Student: What surface does this 93-residue minibinder cover on its target, a BolA family transcriptional regulator from Gammaproteobacteria?

The target sequence is: MILETLLRNTLTESLDPSVLDLENESHGHNVPENSETHFRLVIVSQMFDGLSRVGRHQLVYKAADEALQKGVHALAMQCFTESEWAKGPQRLSSPPCKGGMKKDRR

The starting binder is: NDLANLYRLAESMLQRAENGELSGNSQMAVTGLVMVVTFLQKEGLSLDQAVKKSKKRFEGEDLDAAEKELTEGLSEDDKAFMASVFSKIKAAQ

The two are predicted to dock like this:
């Protein structure tokens, strides 16, 4: 809500994304209700061109620094260039079920 | 070199996340590991210092489960390195 809005604004201003899919996932963790501590992000930006996956994550962290300091705890992200988005996975707002550790815990 | 090792391993872990191969808990942990890499690059901090500066990124996560999943399939040397990193992260909590 407050941190989600801050995160959207700082990412938009810094990275000019063509796709910004941000979801609060705090409720899936051991945290109080209405927490804004855990987010999932899919972001597409030309600014990722030529960067490693680590490098793209670093750009997002730089843009999101204020939100991270104010309480955003964890930000699971997938960062794509425009060309990657056009050719590969179009959106992955959550991982496929087969990739979840919960199934492997059985 | 701690920076080079952690960068390389984080890059591989992010690729696994992109391919849908990691739990949400592990994806969150990798996000924290990238922050550790960032501090290592930025100011020439020791691994201990970079972990301490990143400790908030790991709060509330199941670090034992994340370590197990993220190190699965790594060489013994890489497993030992990551065990050291996770030990520091857990100690900082």
């Amino acid at each position: 809500m407050i941190l989600e809005t801050l995160l959207r604004n700082t990412l938009t201003e810094s990275l000019d994304p063509s796709v910004l899919d941000l979801e609060n996932e705090s409720h899936g963790h051991n945290v109080p209700e209405n927490s804004e501590t855990h987010f999932r992000l899919v972001i597409v930006s030309q600014m990722f061109d030529g960067l490693s996956r680590v490098g793209r994550h670093q750009l997002v962290y730089k843009a999101a620094d204020e939100a991270l300091q104010k309480g955003v705890h964890a930000l699971a992200m997938q960062c794509f260039t425009e060309s990657e988005w056009a050719k590969g996975p179009q959106r992955l707002s959550s991982p496929p079920c087969k990739g979840g550790m919960k199934k492997d815990r059985r | 070199n701690d920076l080079a090792n952690l960068y390389r391993l984080a890059e591989s872990m992010l690729q696994r996340a992109e391919n849908g191969e990691l739990s949400g808990n592990s994806q969150m942990a990798v996000t924290g590991l990238v922050m550790v890499v960032t501090f290592l690059q930025k100011e020439g901090l020791s691994l201990d210092q970079a972990v301490k500066k990143s400790k908030k990124r790991f709060e509330g996560e199941d670090l034992d489960a994340a370590e197990k999943e993220l190190t699965e399939g790594l060489s013994e040397d890489d497993k030992a390195f990551m065990a050291s990193v996770f030990s520091k992260i857990k100690a900082a909590q």

Tutor: It covers a target helix bearing Arg53, Val54, His57 and Tyr61, the loop around His73, and the strand from Ala74 to Phe80. All structures and binding effects here are computed predictions, not measurements.

Student: The first variant puts asparagine in place of the binder's Glu18 and alanine in place of Phe58. Glu18 pairs with target Arg53 and touches Phe80, but lies near Glu84; Phe58 grazes target His73. What's that likely to do to binding?

Tutor: Likely enhance it, making this the running best. Asn18 still touches target Phe80 and hydrogen-bonds to the Cys79 backbone, while the binder's Ala17 backbone bonds to target Gln78. These bonds and less repulsion from Glu84 may outweigh the lost salt bridge, though neither mutation is tested alone.

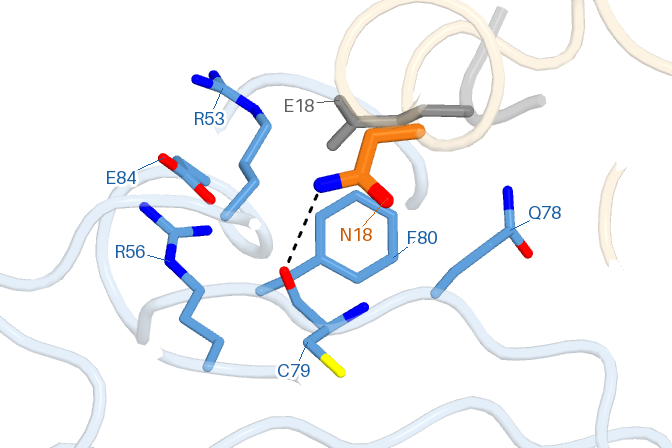
Asparagine (orange) in place of Glu18 (gray), with target Arg53, Cys79, Phe80 and Glu84 in blue. Only one of the repeated predictions is pictured each time, with dashes for its possible hydrogen bonds; a bond that most other predictions lack is treated as absent in the text.

Student: In binder helix 2, Gly24 skims target Ala76 and Leu40 has no lasting contact. How would isoleucine in place of Gly24 and methionine in place of Leu40 change the interaction?

Tutor: They would be expected to strengthen it, and both carry forward. Ile24 rests against target Arg40, while Met40 stays out of contact. Plausibly, isoleucine supplies packing surface that glycine lacks.

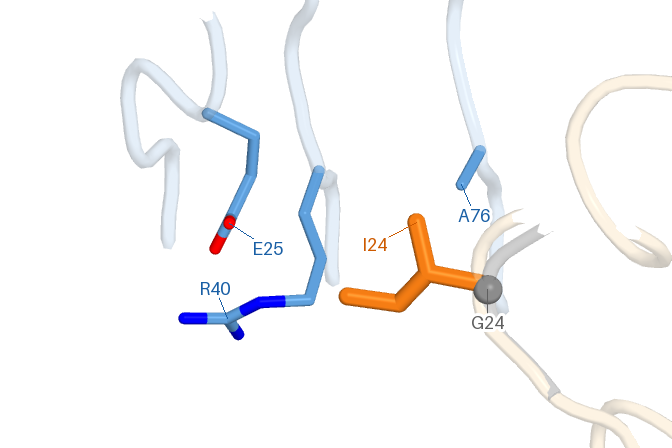
Isoleucine in place of Gly24, with target Glu25, Arg40 and Ala76.

Student: Now valine replaces Ala17, tyrosine Met28, and histidine Arg57. Ala17 bonds to target Gln78, Met28 lies on target His38, Ala74 and Ala76, and Arg57 bonds to the target backbone at Leu68 and Val72. True or false: this variant binds less tightly than the running best.

Tutor: False; predicted binding is roughly equal, so the running best stands. Val17 keeps the backbone bond and Tyr28 adds target His29 and Leu75, but binder His57 only leans on target Leu68. Gains and losses may cancel.

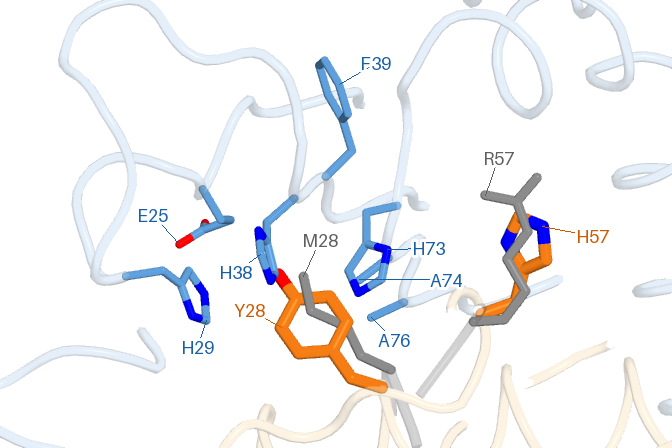
Tyrosine in place of Met28 and histidine in place of Arg57, with target His29, His38 and His73.

Student: The binder's Glu11, Leu14 and Gln15 all meet target Arg53, and Leu14 also touches target Val54 and His57. Give me a call on aspartate, alanine and glutamate in their respective places: keep, cut, or indifferent?

Tutor: Indifferent; modelled binding is flat, so none carries forward. Asp11 retains glutamate's bonds to the target backbone at Arg53 and Val54, and Glu15 takes over its salt bridge to Arg53. Ala14 loses target Val54, but binder Val34 picks it up, perhaps compensating.

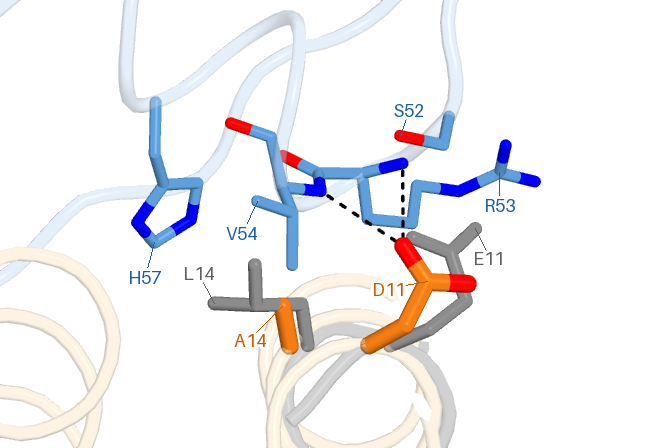
Aspartate in place of Glu11 and alanine in place of Leu14, with target Arg53, Val54 and His57.

Student: Take aspartate in place of Gln15, which bonds to target Arg53; isoleucine for Val37, which brushes target Val54; and histidine for Arg57, which holds target Leu68 and Val72. Does that weaken or strengthen binding?

Tutor: Neither; the prediction is steady. Asp15 forms a salt bridge with target Arg53 and Ile37 settles against target Val54, possibly offsetting the arginine's lost backbone bonds.

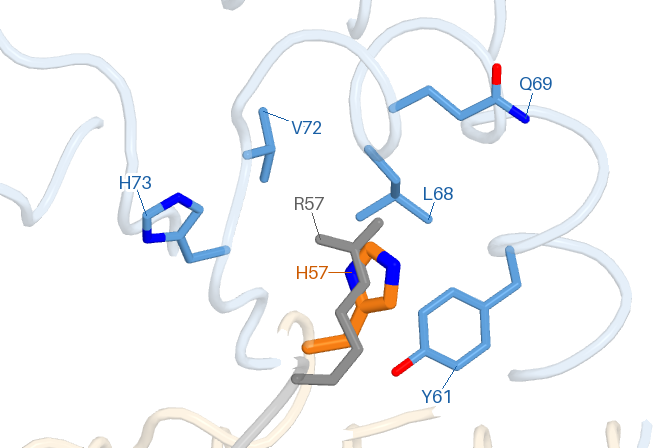
Histidine in place of Arg57, with target Leu68, Val72 and His73.

Student: Asn18 engages target Cys79 and Phe80, while Glu61 just reaches target Ala74. Could threonine in place of Asn18 and lysine in place of Glu61 boost affinity?

Tutor: No, they likely reduce it sharply. No reliable bound arrangement emerges, so there are no new contacts to interpret. Threonine might miss asparagine's backbone bond, or the charge reversal might hurt.

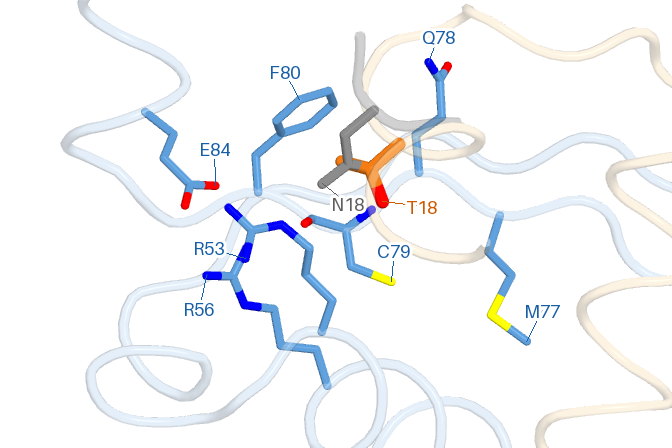
Threonine in place of Asn18, overlaid on the earlier pose, with target Cys79 and Phe80.

Student: Glu11 grips target Arg53 and Val54, while Leu22 and Glu61 graze target Leu92 and Ala74, respectively. What's glycine in place of Glu11, with glutamate for Leu22 and arginine for Glu61, likely to do?

Tutor: Likely diminish binding. Gly11 and Arg61 make only faint contact, and Glu22 has no stable partner. An acidic side chain suits the exposed backbone amides at the start of a helix, so losing Glu11 is a plausible cause.

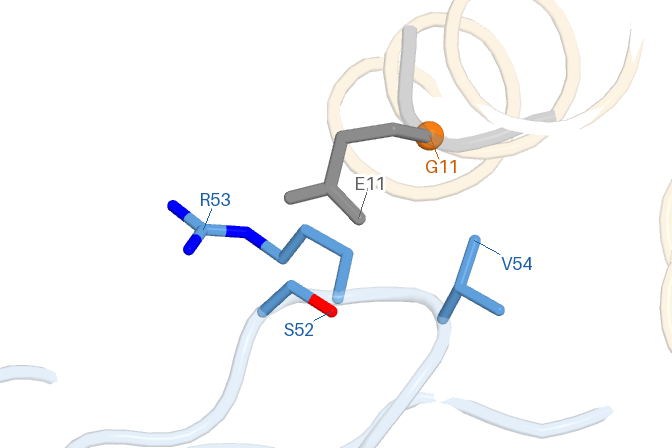
Glycine in place of Glu11, with target Ser52, Arg53 and Val54.

Student: Gln15, Ile24 and Glu59 contact target Arg53, Arg40 and His73, respectively. How would isoleucine in place of Gln15, valine for Ile24 and arginine for Glu59 change the interaction?

Tutor: They likely wouldn't change its strength. The binder shifts, with Ile15 still against target Arg53, while Val24 and Arg59 make only glancing contact. These thinner contacts don't explain the level result.

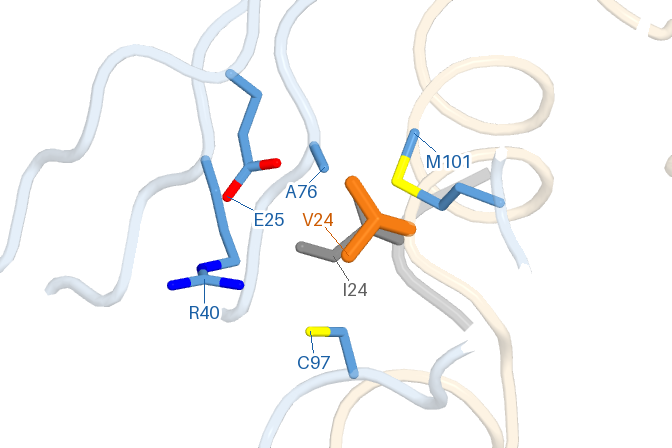
Valine in place of Ile24, with target Arg40, Ala76 and Met101.

Student: Consider phenylalanine in place of Met28, which covers target His38, Ala74 and Ala76, and isoleucine in place of Arg57, which holds target Leu68 and Val72. True or false: this binds less tightly than the running best.

Tutor: False; computed binding is about equal. Phe28 spreads onto target His29, Phe39 and Leu75 as well, while Ile57 loses touch. The ring may repay that loss, or the arginine may matter little.

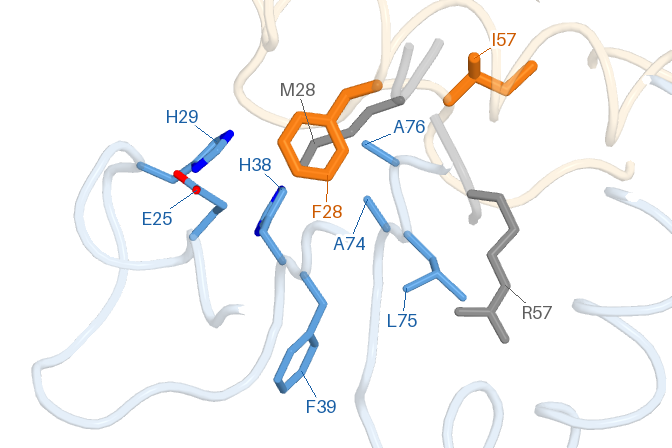
Phenylalanine in place of Met28 and isoleucine in place of Arg57, with target His29, His38 and Phe39.

Student: Gln15 hydrogen-bonds to target Arg53, and Glu59 to target His73. Keep, cut, or indifferent on aspartate in place of Gln15 and isoleucine in place of Glu59?

Tutor: Indifferent; predicted binding is flat. Asp15 gains a salt bridge to target Arg53 as binder Glu11 loses its own, perhaps an even trade. Ile59 still bonds to target His73 through its backbone, which needs no particular side chain.

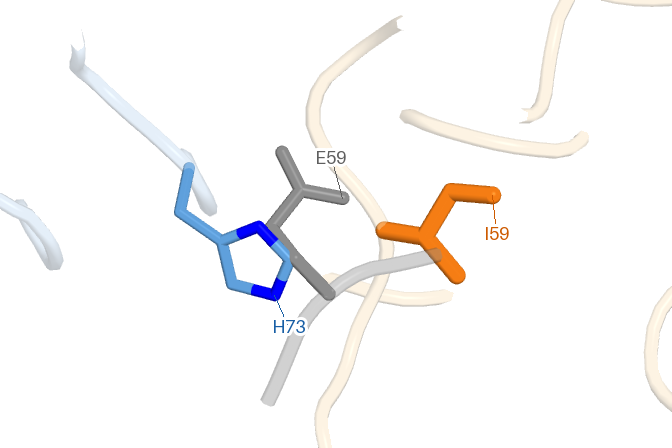
Isoleucine in place of Glu59 beside target His73, with the old binder overlaid on the new pose.

Student: Leu14 sits against target Arg53, Val54 and His57, and Met28 against the target's strands. Does tryptophan in place of Leu14, with serine in place of Met28, weaken or strengthen binding?

Tutor: Weakens, greatly, in the prediction. Trp14 trades target Val54 for Cys79, Ser28 loses contact, and the binder shifts, giving up hydrogen bonds to target Gln78 and Leu75. Too much bulk at one site and too little at the other could both contribute.

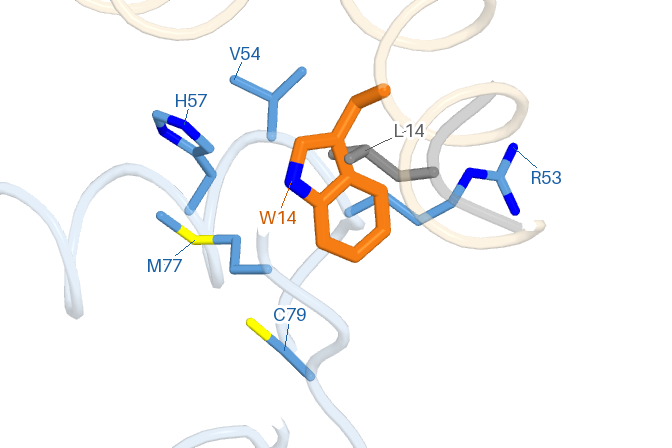
Tryptophan in place of Leu14, with target Arg53, His57 and Cys79.

Student: Glu21 has no regular partner, Ile24 touches target Arg40, and Val34 touches target His57. Could serine in place of Glu21, arginine for Ile24 and methionine for Val34 boost affinity?

Tutor: No, they likely reduce it. Ser21 stays free and Met34 adds target Val54. Arg24 pairs with target Glu25 but also lies against Arg40, where repulsion between positive charges may outweigh the salt bridge.

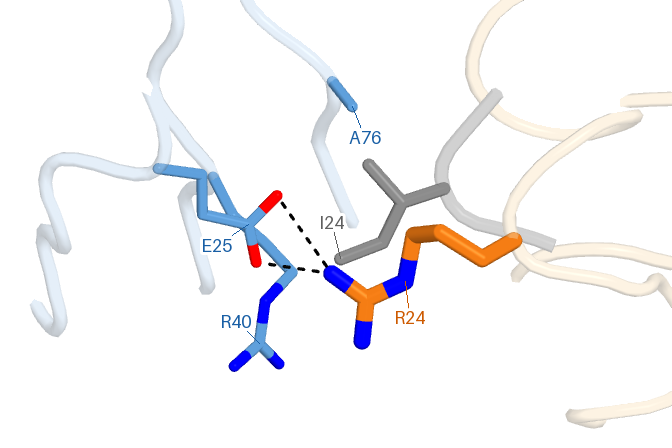
Arginine in place of Ile24, with target Glu25 and Arg40.

Student: Leu14 rests on the target helix, Leu22 skims target Leu92, and Glu59 bonds to target His73. What's histidine in place of Leu14, with valine for Leu22 and leucine for Glu59, likely to do?

Tutor: Likely diminish binding a great deal. His14 bonds to target His57 and reaches Cys79 but leaves Val54. Val22 is out of contact, and Leu59 loses the bonds to target His73. A polar ring may fit position 14 poorly, though the loop mutations could share the blame.

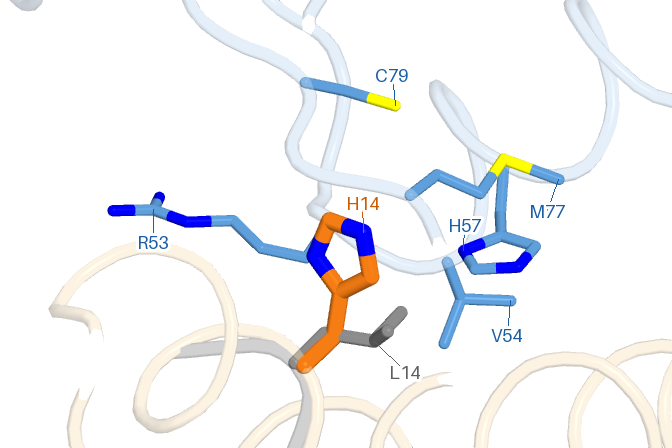
Histidine in place of Leu14, with target Val54, His57 and Cys79.

Student: Glu21 is free, Gln27 lies on target Ala76, and Lys56 brushes target His73. How would isoleucine in place of Glu21, aspartate for Gln27 and leucine for Lys56 change the interaction?

Tutor: They would be expected to weaken it severely. None of the new residues holds a contact, and binder Arg57 releases target Leu68 and Val72. Aspartate may be too short and too charged to lie on Ala76.

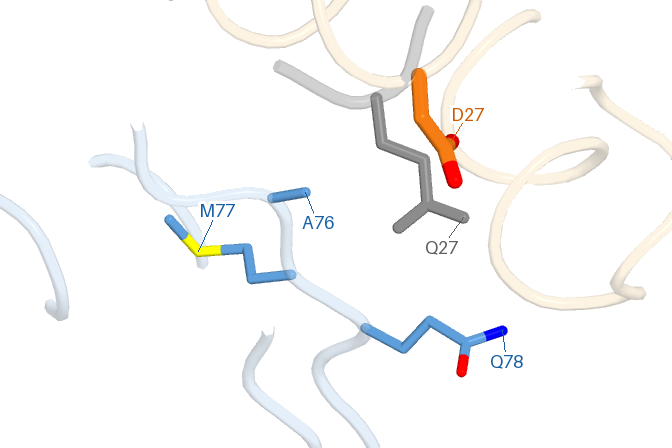
Aspartate in place of Gln27, with target Ala76, Met77 and Gln78.

Student: Take tryptophan in place of Tyr7, which bonds to target Ser52 and touches Val54, and phenylalanine in place of Gln27, on target Ala76. True or false: this variant binds less tightly.

Tutor: True, it is predicted to bind less tightly. Trp7 keeps target Val54 but loses the Ser52 bond, while Phe27 extends to target Met77 and Gln78. Binder Glu11 picks up Ser52 but loses its salt bridge. Extra packing apparently fails to offset the disturbed polar contacts.

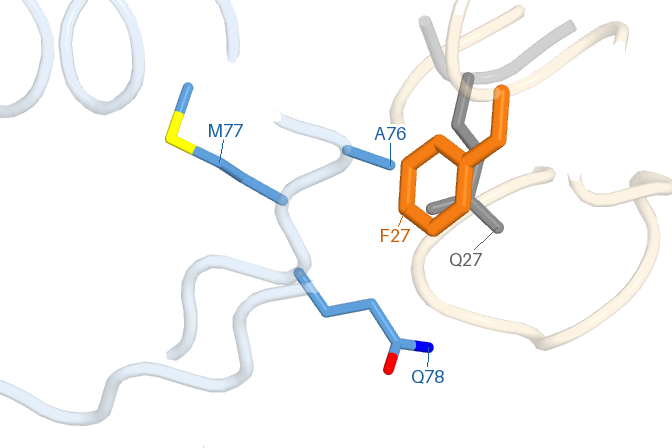
Phenylalanine in place of Gln27, with target Ala76, Met77 and Gln78.

Student: Gly20 grazes target Gln78 and Arg91, Gln27 touches target Ala76, and Thr38 bonds to target Gln58. What's your call on lysine in place of Gly20, valine for Gln27 and asparagine for Thr38?

Tutor: Cut; modelled binding worsens. Lys20 bonds to target Gln90, and Val27 and Asn38 keep the old partners, so those contacts don't explain it. Binder Arg57 loses its hold, but other variants tolerate that.

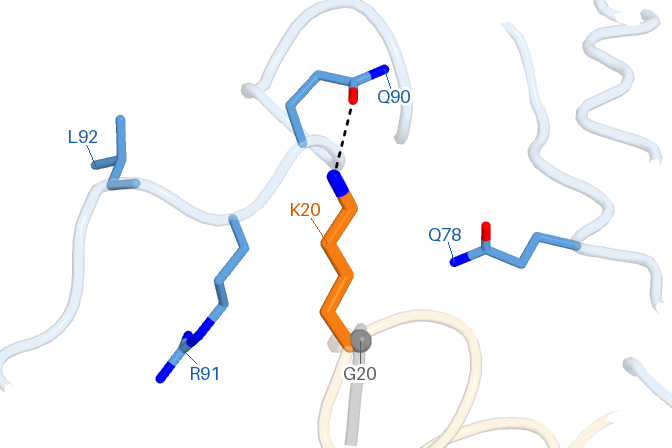
Lysine in place of Gly20, with target Gln78, Gln90 and Arg91.

Student: Leu14 touches target Arg53, Val54 and His57, Ala58 has no stable contact, and Glu61 skims target Ala74. Does alanine in place of Leu14, with phenylalanine for Ala58 and leucine for Glu61, weaken or strengthen binding?

Tutor: Strengthens, by prediction, giving a new running best. Ala14 keeps target Arg53 and His57, Phe58 has no steady partner, and Leu61 brushes target His29, His38 and Ala74. Binder Met28 and Thr31 gain packing against target Leu75, with Thr31 also reaching Met77. Less bulk and charge may let the binder settle closer, but no single mutation can take the credit.

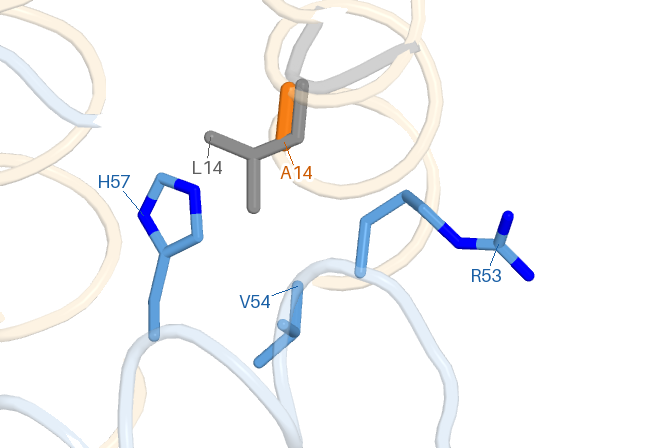
Alanine in place of Leu14, with target Arg53, Val54 and His57.

Student: Glu11 bonds to the target backbone at Arg53 and Val54, and Gln27 rests on target Ala76. Could lysine in place of Glu11 and glutamate in place of Gln27 boost affinity?

Tutor: No, they likely reduce it drastically. The binder's placement is too uncertain to read contacts from. Lysine cannot accept those hydrogen bonds and may repel target Arg53, while Glu27 may carry its own cost.

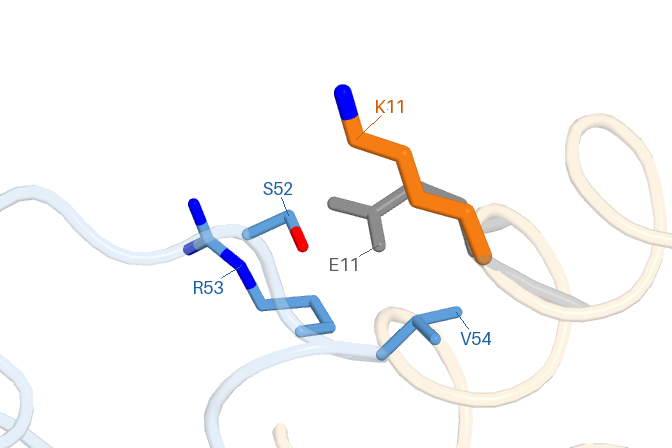
Lysine in place of Glu11, overlaid on the earlier pose, with target Ser52, Arg53 and Val54.

Student: Which design is best overall?

Tutor: The one with alanine in place of Leu14, asparagine for Glu18, isoleucine for Gly24, methionine for Leu40 and leucine for Glu61, with Phe58 restored. It is predicted to bind far better than the start, with a confidently modelled interface.

Its sequence is: NDLANLYRLAESMAQRANNGELSINSQMAVTGLVMVVTFMQKEGLSLDQAVKKSKKRFEGLDLDAAEKELTEGLSEDDKAFMASVFSKIKAAQ

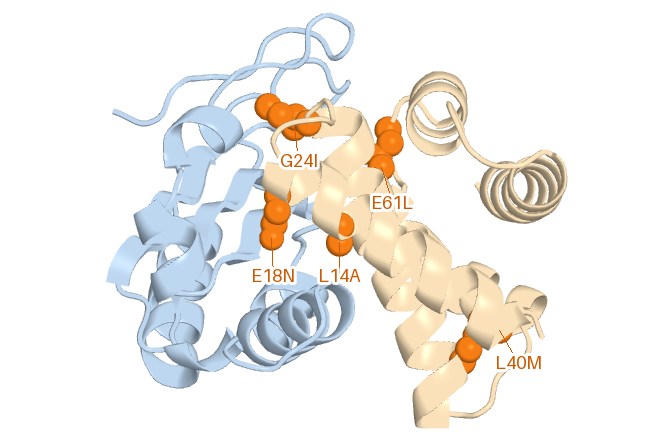
The whole final complex, with the target pale blue, the binder pale orange and side chains that differ from the start as orange spheres.

Student: What does this target want from a binder?

Tutor: The predictions favor an interface carried mainly by two binder helices. On the first, they favor an acid at 11 for the target backbone at Arg53 and Val54, tyrosine at 7 for target Ser52, alanine or leucine at 14, and asparagine at 18 for the target's Cys79 backbone. On the second, they favor a branched hydrophobic residue at 24 near target Arg40, glutamine at 27, and methionine or an aromatic ring at 28 over the target's strands. Binder Thr31, Val34 and Met35 cover the patch around target Tyr61, while binder positions 15 and 57 are more forgiving.

Because the mutations come in groups, the warnings are inferences. The predictions favor avoiding glycine or lysine at 11, large rings at 14, threonine at 18, replacements for Gln27, serine at 28, and positive charge at 24 or 61.